# Mutating a minibinder against a VRR-NUC domain-containing protein

The starting design was an 81-residue minibinder that laid two helices against a VRR-NUC domain-containing protein from Micrococcaceae. All structures and binding outcomes were computed, and none was measured.

Target sequence: MPKLPVESEEIVMRRITSHLQSHWPNALYHVDFGSGANLTKAQAGKQIMLNGRRGHPDIVIYEVRGSFAGLAIEVKRESERIYKRDGTPVTEHVGEQMKYLGEMAARGWYAVFGVGAPDCIQLIDDYLGGKLEPESDQD

Starting binder sequence: MSKTIEGNLKLVKLFYKRSKDPKNRGKVLMNGKFALIALIEKVKSKELKELLKKYLKNPSKYSDEEIVEIVTKLVKEFEKQ

The two are predicted to dock like this:
């Protein structure tokens, strides 16, 4: 059986949501997958107009933990580059994603990039399992 | 101190602590940016705000000692409030 050399975005997302469903079956979440992929120009224009902003994260978990209102993850494949050498986003789109994550953090969300399914799964487990609040070291 | 500030300060401290592991440094510094972005709006010190803006443009240019200094100043800024 040939090895998949690069995981598709769909495969990455399926691994993440399968983990959520099996390990955290009561966690409320939303996945924004494939938006714009099969839309006509008119449909895409309407969606942008209605949302008012670009860059909404791919995964949102509506579970309060500690000081956080929820978890927001922008999913990147391991092959994707996020920053140029000078530290600026590689594309305008990545810059919009970064701005959105920053806006969510300012509103009390734990907001991050997740790189590949294992990284995203670890981020989810750490958040939902309360591991962002280490016991004695938080003092 | 608001819950949003409290949460983002905890993330900054946690991400700095985790950045000491070379395996995690790049990802952790990248994700630490969002907590700093959330805090910078509420920083009153103009000097600290300017320092944070420079840091956020390219965190990898900064040594561990410089990052400790930035995190320390940031914690002090909000603990005065």
């Amino acid at each position: 059986m040939p090895k998949l050399p690069v995981e598709s975005e769909e495969i990455v997302m399926r691994r993440i949501t399968s983990h959520l469903q099996s390990h955290w079956p009561n966690a409320l979440y939303h996945v924004d997958f494939g938006s714009g992929a099969n839309l006509t120009k008119a449909q895409a224009g309407k969606q942008i107009m209605l949302n008012g902003r670009r860059g909404h994260p791919d995964i949102v978990i509506y579970e309060v933990r500690g000081s956080f209102a929820g978890l927001a993850i922008e999913v990147k494949r391991e092959s994707e580059r996020i920053y140029k050498r000078d530290g600026t986003p590689v594309t305008e789109h990545v810059g919009e994603q970064m701005k959105y994550l920053g806006e969510m953090a300012a509103r009390g969300w734990y907001a991050v990039f997740g790189v590949g399914a294992p990284d995203c799964i670890q981020l989810i487990d750490d958040y939902l399992g309360g591991k962002l609040e280490p016991e004695s070291d938080q003092d | 101190m608001s819950k949003t500030i409290e949460g983002n300060l905890k993330l900054v401290k946690l991400f700095y602590k985790r950045s000491k592991d070379p395996k995690n440094r790049g990802k952790v510094l990248m994700n630490g940016k969002f907590a700093l972005i959330a805090l910078i709006e509420k920083v009153k010190s103009k000097e600290l705000k300017e320092l944070l803006k420079k840091y956020l443009k390219n965190p990898s240019k900064y040594s561990d000692e410089e990052i400790v200094e930035i995190v320390t100043k940031l914690v002090k800024e909000f603990e005065k409030q």

On binder helix 1, Leu11, Leu14 and Phe15 covered a hydrophobic patch formed by target Phe68, Tyr110 and Leu132. On helix 2, Phe34 sat among target Met98, Leu101, Val112 and Phe113. Binder Asn8 and Asn31 hydrogen-bonded to the target backbone at Ala105 and Phe113, respectively. Each round mutated the reference, meaning the best binder so far, and was judged against it.

## Round 1: Leu11Ile and Asn31His

Predicted binding moved sharply downward after Leu11Ile and Asn31His. Binder Leu11 had rested against target Phe68 and Tyr110, and Asn31 had bonded to the target's Phe113 backbone. The variant could not be placed reliably, so neither the altered branching nor the bulkier ring could be singled out.

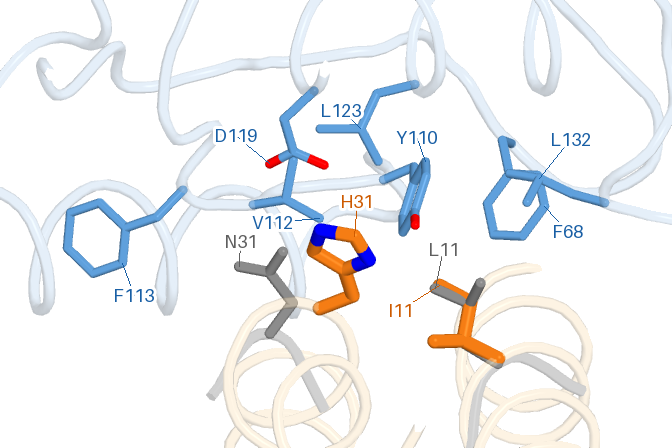
Leu11Ile and Asn31His, with old side chains in gray, new ones in orange and target residues, including Phe68, Tyr110 and Phe113, in blue. Each close-up shows one of several predicted models, with close polar atoms joined by dashes; the discussion ignores those that don't recur across predictions.

## Round 2: Lys10Tyr and Asn31Met

Lys10Tyr with Asn31Met was a heavy loser for predicted binding. Tyrosine lacks the charge that had paired binder Lys10 with target Glu133, and methionine lacks asparagine's hydrogen-bonding amide. Either loss may have mattered, but no dependable complex emerged.

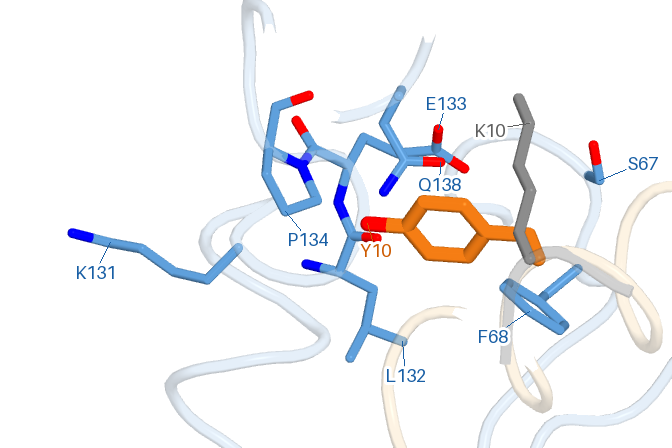
Lys10Tyr, laid onto the reference pose, near target Leu132, Glu133 and Pro134.

## Round 3: Thr4Trp and Glu6His

Under Thr4Trp and Glu6His, the modelled interaction was strongly disfavoured. Binder Thr4 had fitted against target Ala106 and Gly108, while Glu6 only grazed target Ser67. Tryptophan may have been too large for that spot, although the variant's position was too uncertain to tell.

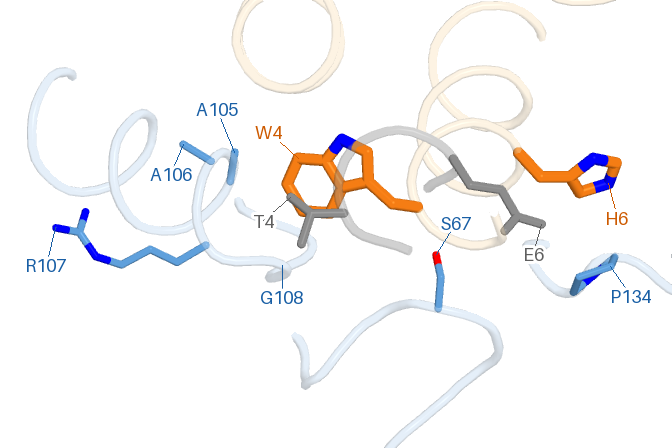
Thr4Trp and Glu6His near target Ser67, Ala106 and Gly108.

## Round 4: Leu14Lys

Leu14Lys left the binder's predicted hold looser. Leucine had lain against target Leu132, whereas lysine merely brushed it and neighbouring Lys131, suggesting that a charge suited this nonpolar site poorly. Binder Lys3 gained a hydrogen bond to target Ser67, but binder Thr4 and Asn8 lost their contacts.

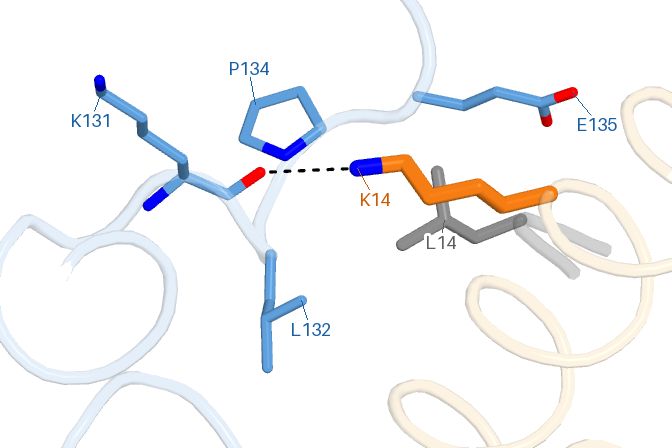
Leu14Lys beside target Lys131 and Leu132.

## Round 5: Leu11Phe and Asn31Gln

Computed binding fell steeply after Leu11Phe and Asn31Gln, and no reliable pose was found. Phenylalanine could have crowded target Phe68 and Tyr110, or glutamine's extra methylene could have carried the amide out of register with the target backbone.

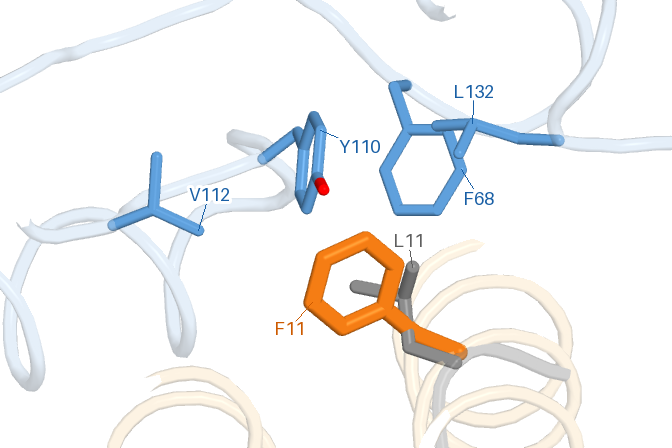
Leu11Phe, superimposed on the reference pose, beside target Phe68 and Tyr110.

## Round 6: Glu41Gln and Ser60Phe

Glu41Gln with Ser60Phe was a winner for predicted binding and replaced the starting design as the reference. Neither original residue had made steady contact. Phe60, in a binder loop, now met target Tyr83, and Gln41 lightly touched target Ala106. Aromatic packing or removal of a negative charge may have helped, but the two were not tested separately.

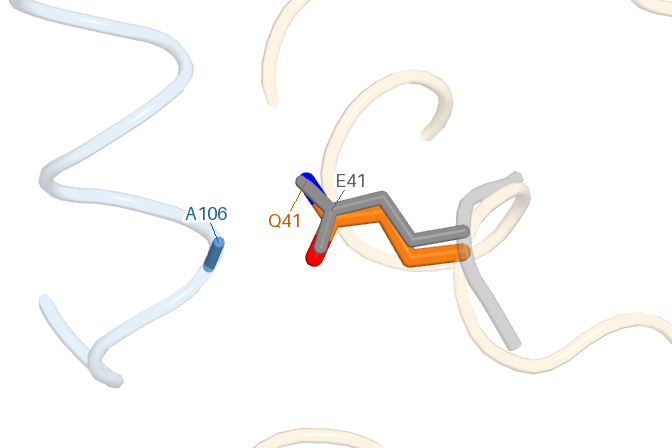
Glu41Gln beside target Ala106.

## Round 7: Asn8Met and Lys13His

With Asn8Met and Lys13His, interaction was predicted to be heavily disfavoured. Methionine traded the hydrogen bond to target Ala105 for packing against that residue, Phe68 and Gly108, while binder Thr4 and Ile37 lost contacts. Binder position 13 made no steady contact in either form. The added packing may have been a poor substitute for a bond that positioned helix 1.

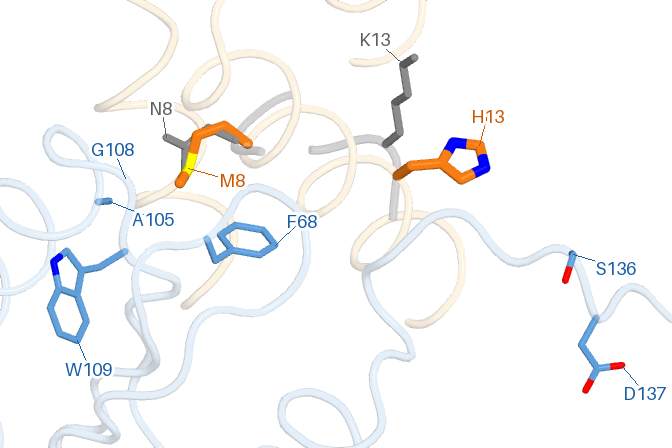
Asn8Met and Lys13His with target Phe68, Ala105 and Gly108.

## Round 8: Asn31Asp and Phe34Gln

Asn31Asp and Phe34Gln left the computed hold far looser, with no trustworthy placement. Glutamine removed the ring that had nestled among target Met98, Leu101, Val112 and Phe113. Aspartate, unlike asparagine, cannot donate a side-chain hydrogen bond to the target backbone. Both were plausible liabilities.

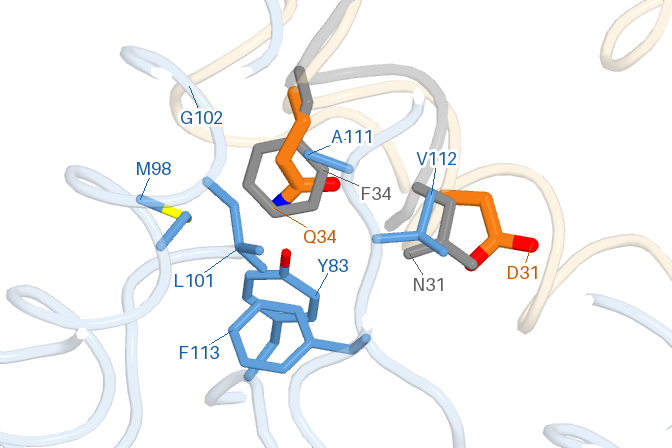
Asn31Asp and Phe34Gln among target Met98, Leu101, Val112 and Phe113.

## Round 9: Ala35Pro

Per the model, binding moved upward after Ala35Pro, which was carried forward. Alanine had made no steady contact, and proline only skimmed target Ala105. Proline restricts the backbone and might have adjusted helix 2 beside binder Phe34, but the contacts did not explain the gain.

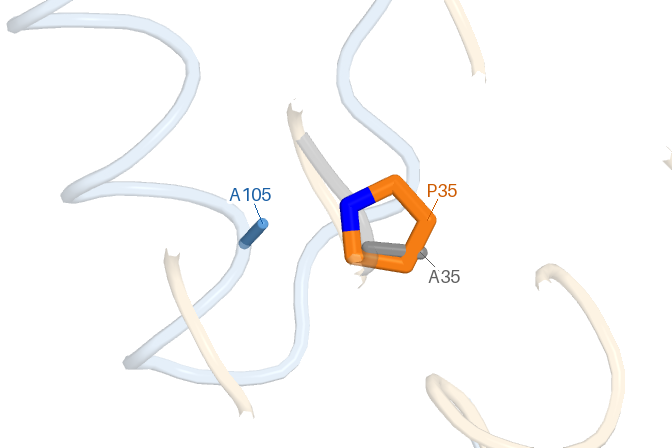
Ala35Pro next to target Ala105.

## Round 10: Leu11Val and Gln41Met

Leu11Val with Gln41Met lost to the reference in predicted binding. Valine still reached target Phe68 and Tyr110, methionine gave up the faint contact with target Ala106, and binder Phe34 picked up target Gly102. The shorter valine may have filled the aromatic patch less well, though its effect was not isolated.

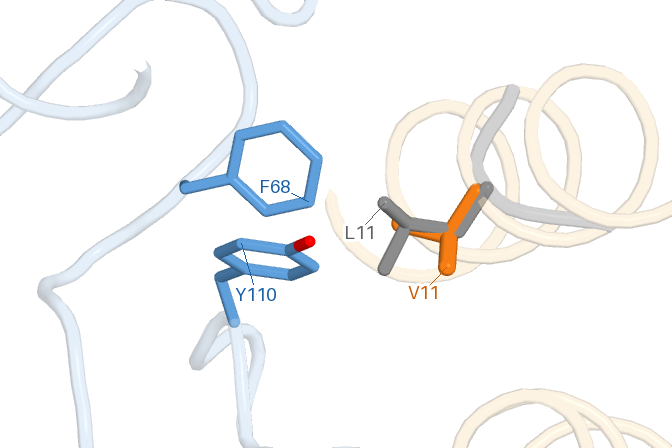
Leu11Val against target Phe68 and Tyr110.

## Round 11: Gly26Asp and Phe60Ile

Under Gly26Asp and Phe60Ile, the modelled interaction was favoured, and both joined the reference. Neither new residue contacted the target steadily, and binder Phe60 had by then only grazed target Tyr83. The benefit may have been indirect: binder Lys33 gained a hydrogen bond to the target's Gly87 backbone, and Lys17 a salt bridge to target Glu135. Binder Met30 exchanged target Ile82 and Phe113 for Gly87.

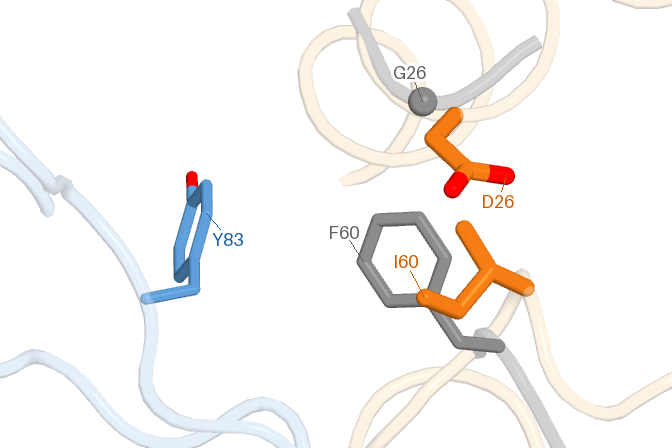
Gly26Asp and Phe60Ile with target Tyr83.

## Round 12: Asn58Ala

Asn58Ala loosened the predicted hold. From its binder loop, asparagine had hydrogen-bonded to the backbone of target Arg85 and Asp86 and leaned against Asp86 and Gly87. Alanine kept only marginal contact with target Asp86, and binder Lys17 and Lys33 lost their new bonds. The amide therefore appeared to secure this target loop.

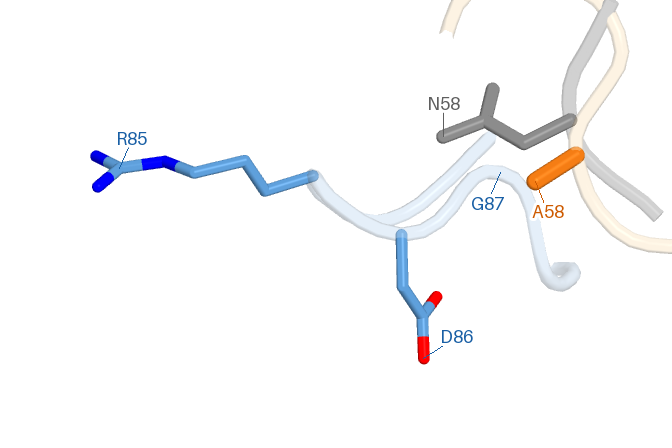
Asn58Ala beside target Arg85, Asp86 and Gly87.

## Round 13: Lys3Arg

Computed binding moved neither up nor down appreciably after Lys3Arg, so the reference was retained. Both long, positive side chains lay against target Ser67. The salt bridge between binder Lys17 and target Glu135 disappeared, suggesting that it contributed little.

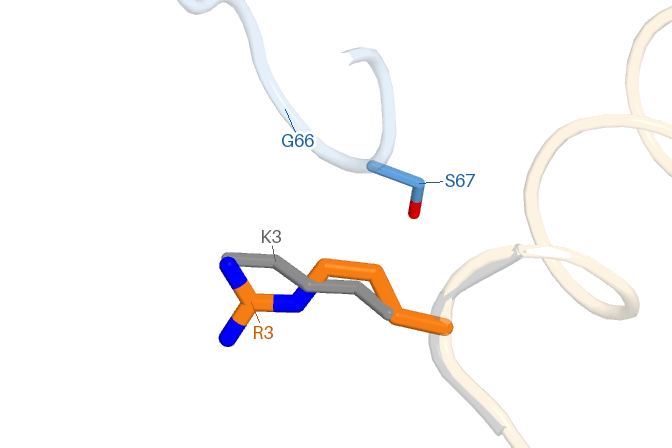
Lys3Arg near target Gly66 and Ser67.

## Round 14: Lys33Phe

Lys33Phe was a loser for predicted binding by a wide margin. Phenylalanine met target Met98 but could not replace lysine's hydrogen bond to target Gly87. Binder Met30 shifted from target Tyr83 and Gly87 to Ile82 and Phe113, and binder Asn58 lost its bond to target Arg85. The new packing apparently failed to offset a weaker modelled grip on the loop.

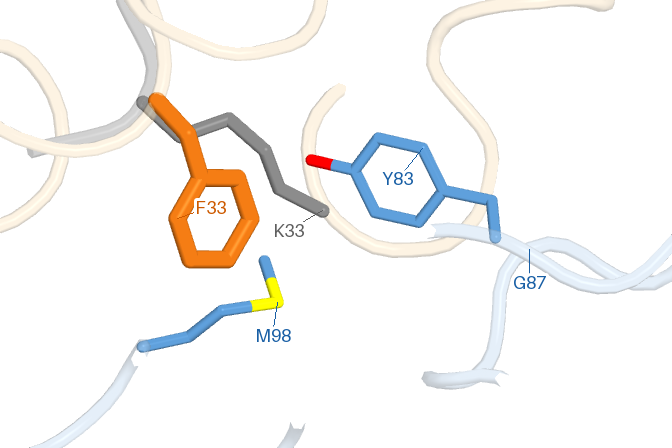
Lys33Phe with target Tyr83, Gly87 and Met98.

## Round 15: Leu11Met and Phe34Ser

With Leu11Met and Phe34Ser, the predicted interaction was strongly disfavoured. Methionine preserved contact with target Phe68 and Tyr110. Serine bonded to the target's Ala111 backbone but gave up all of phenylalanine's hydrophobic packing, the likelier cause, though not a proven one.

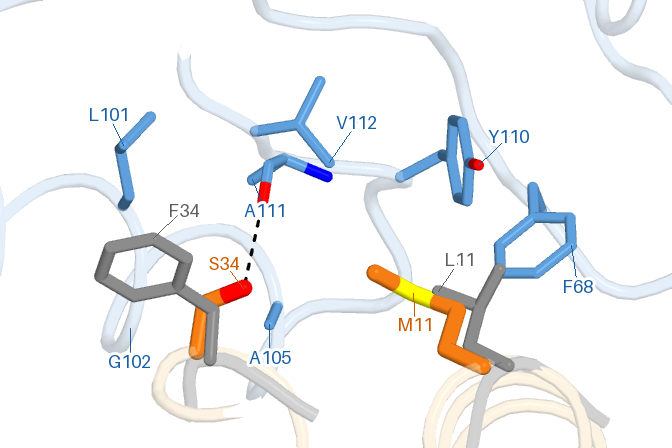
Leu11Met and Phe34Ser with target Phe68, Leu101, Tyr110 and Ala111.

## Round 16: Glu6Asp and Lys33His

Glu6Asp and Lys33His left the modelled hold much looser. Aspartate lost a glancing contact with target Ser67. Histidine, like phenylalanine before it, settled against target Met98 instead of bonding to Gly87, again suggesting a need for lysine's reach and charged tip. Binder Asn8 also lost its bond to target Ala105.

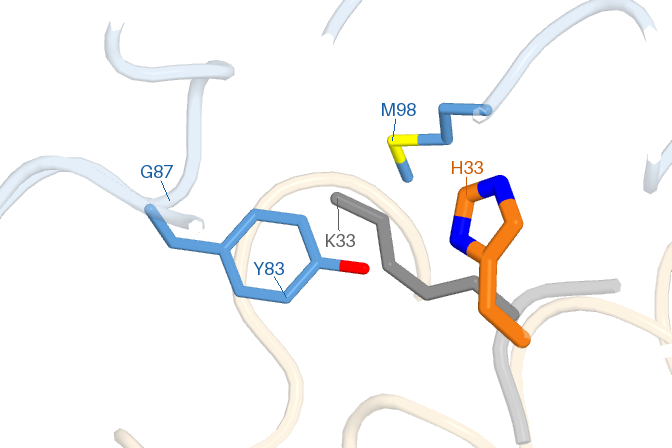
Lys33His with target Tyr83, Gly87 and Met98.

## The resulting design

The best design came from round 11 and was predicted to bind far better than the start. It carried Gly26Asp, Ala35Pro, Glu41Gln and Ser60Ile, the last by way of phenylalanine.

Final binder sequence: MSKTIEGNLKLVKLFYKRSKDPKNRDKVLMNGKFPLIALIQKVKSKELKELLKKYLKNPIKYSDEEIVEIVTKLVKEFEKQ

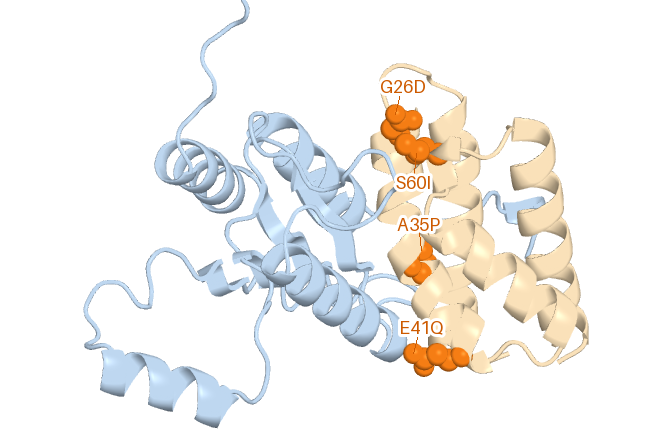
The final complex, with the target in pale blue, the binder in pale orange and side chains differing from the start as orange spheres.

## What the target wants from a binder

The predictions favoured hydrophobic side chains at two sites: binder Leu11, Leu14 and Phe15 over target Phe68, Tyr110 and Leu132, and binder Phe34 among target Met98, Leu101, Val112 and Phe113. They also favoured polar side chains that reached the target backbone: binder Asn8 to Ala105, Asn31 to Phe113, Lys33 to Gly87, and Asn58 to Arg85 and Asp86. Positive binder residues Lys10, Arg18 and Lys27 paired with target Glu133, Asp126 and Asp119, respectively, although none was tested alone.

The predictions argued against lysine at binder position 14, a ring at 33 and alanine at 58. Every replacement of binder Thr4, Asn8, Lys10, Leu11, Asn31 or Phe34 also fared worse, though always alongside another mutation. The computed gains came from keeping these residues and varying positions that had begun without steady target contact.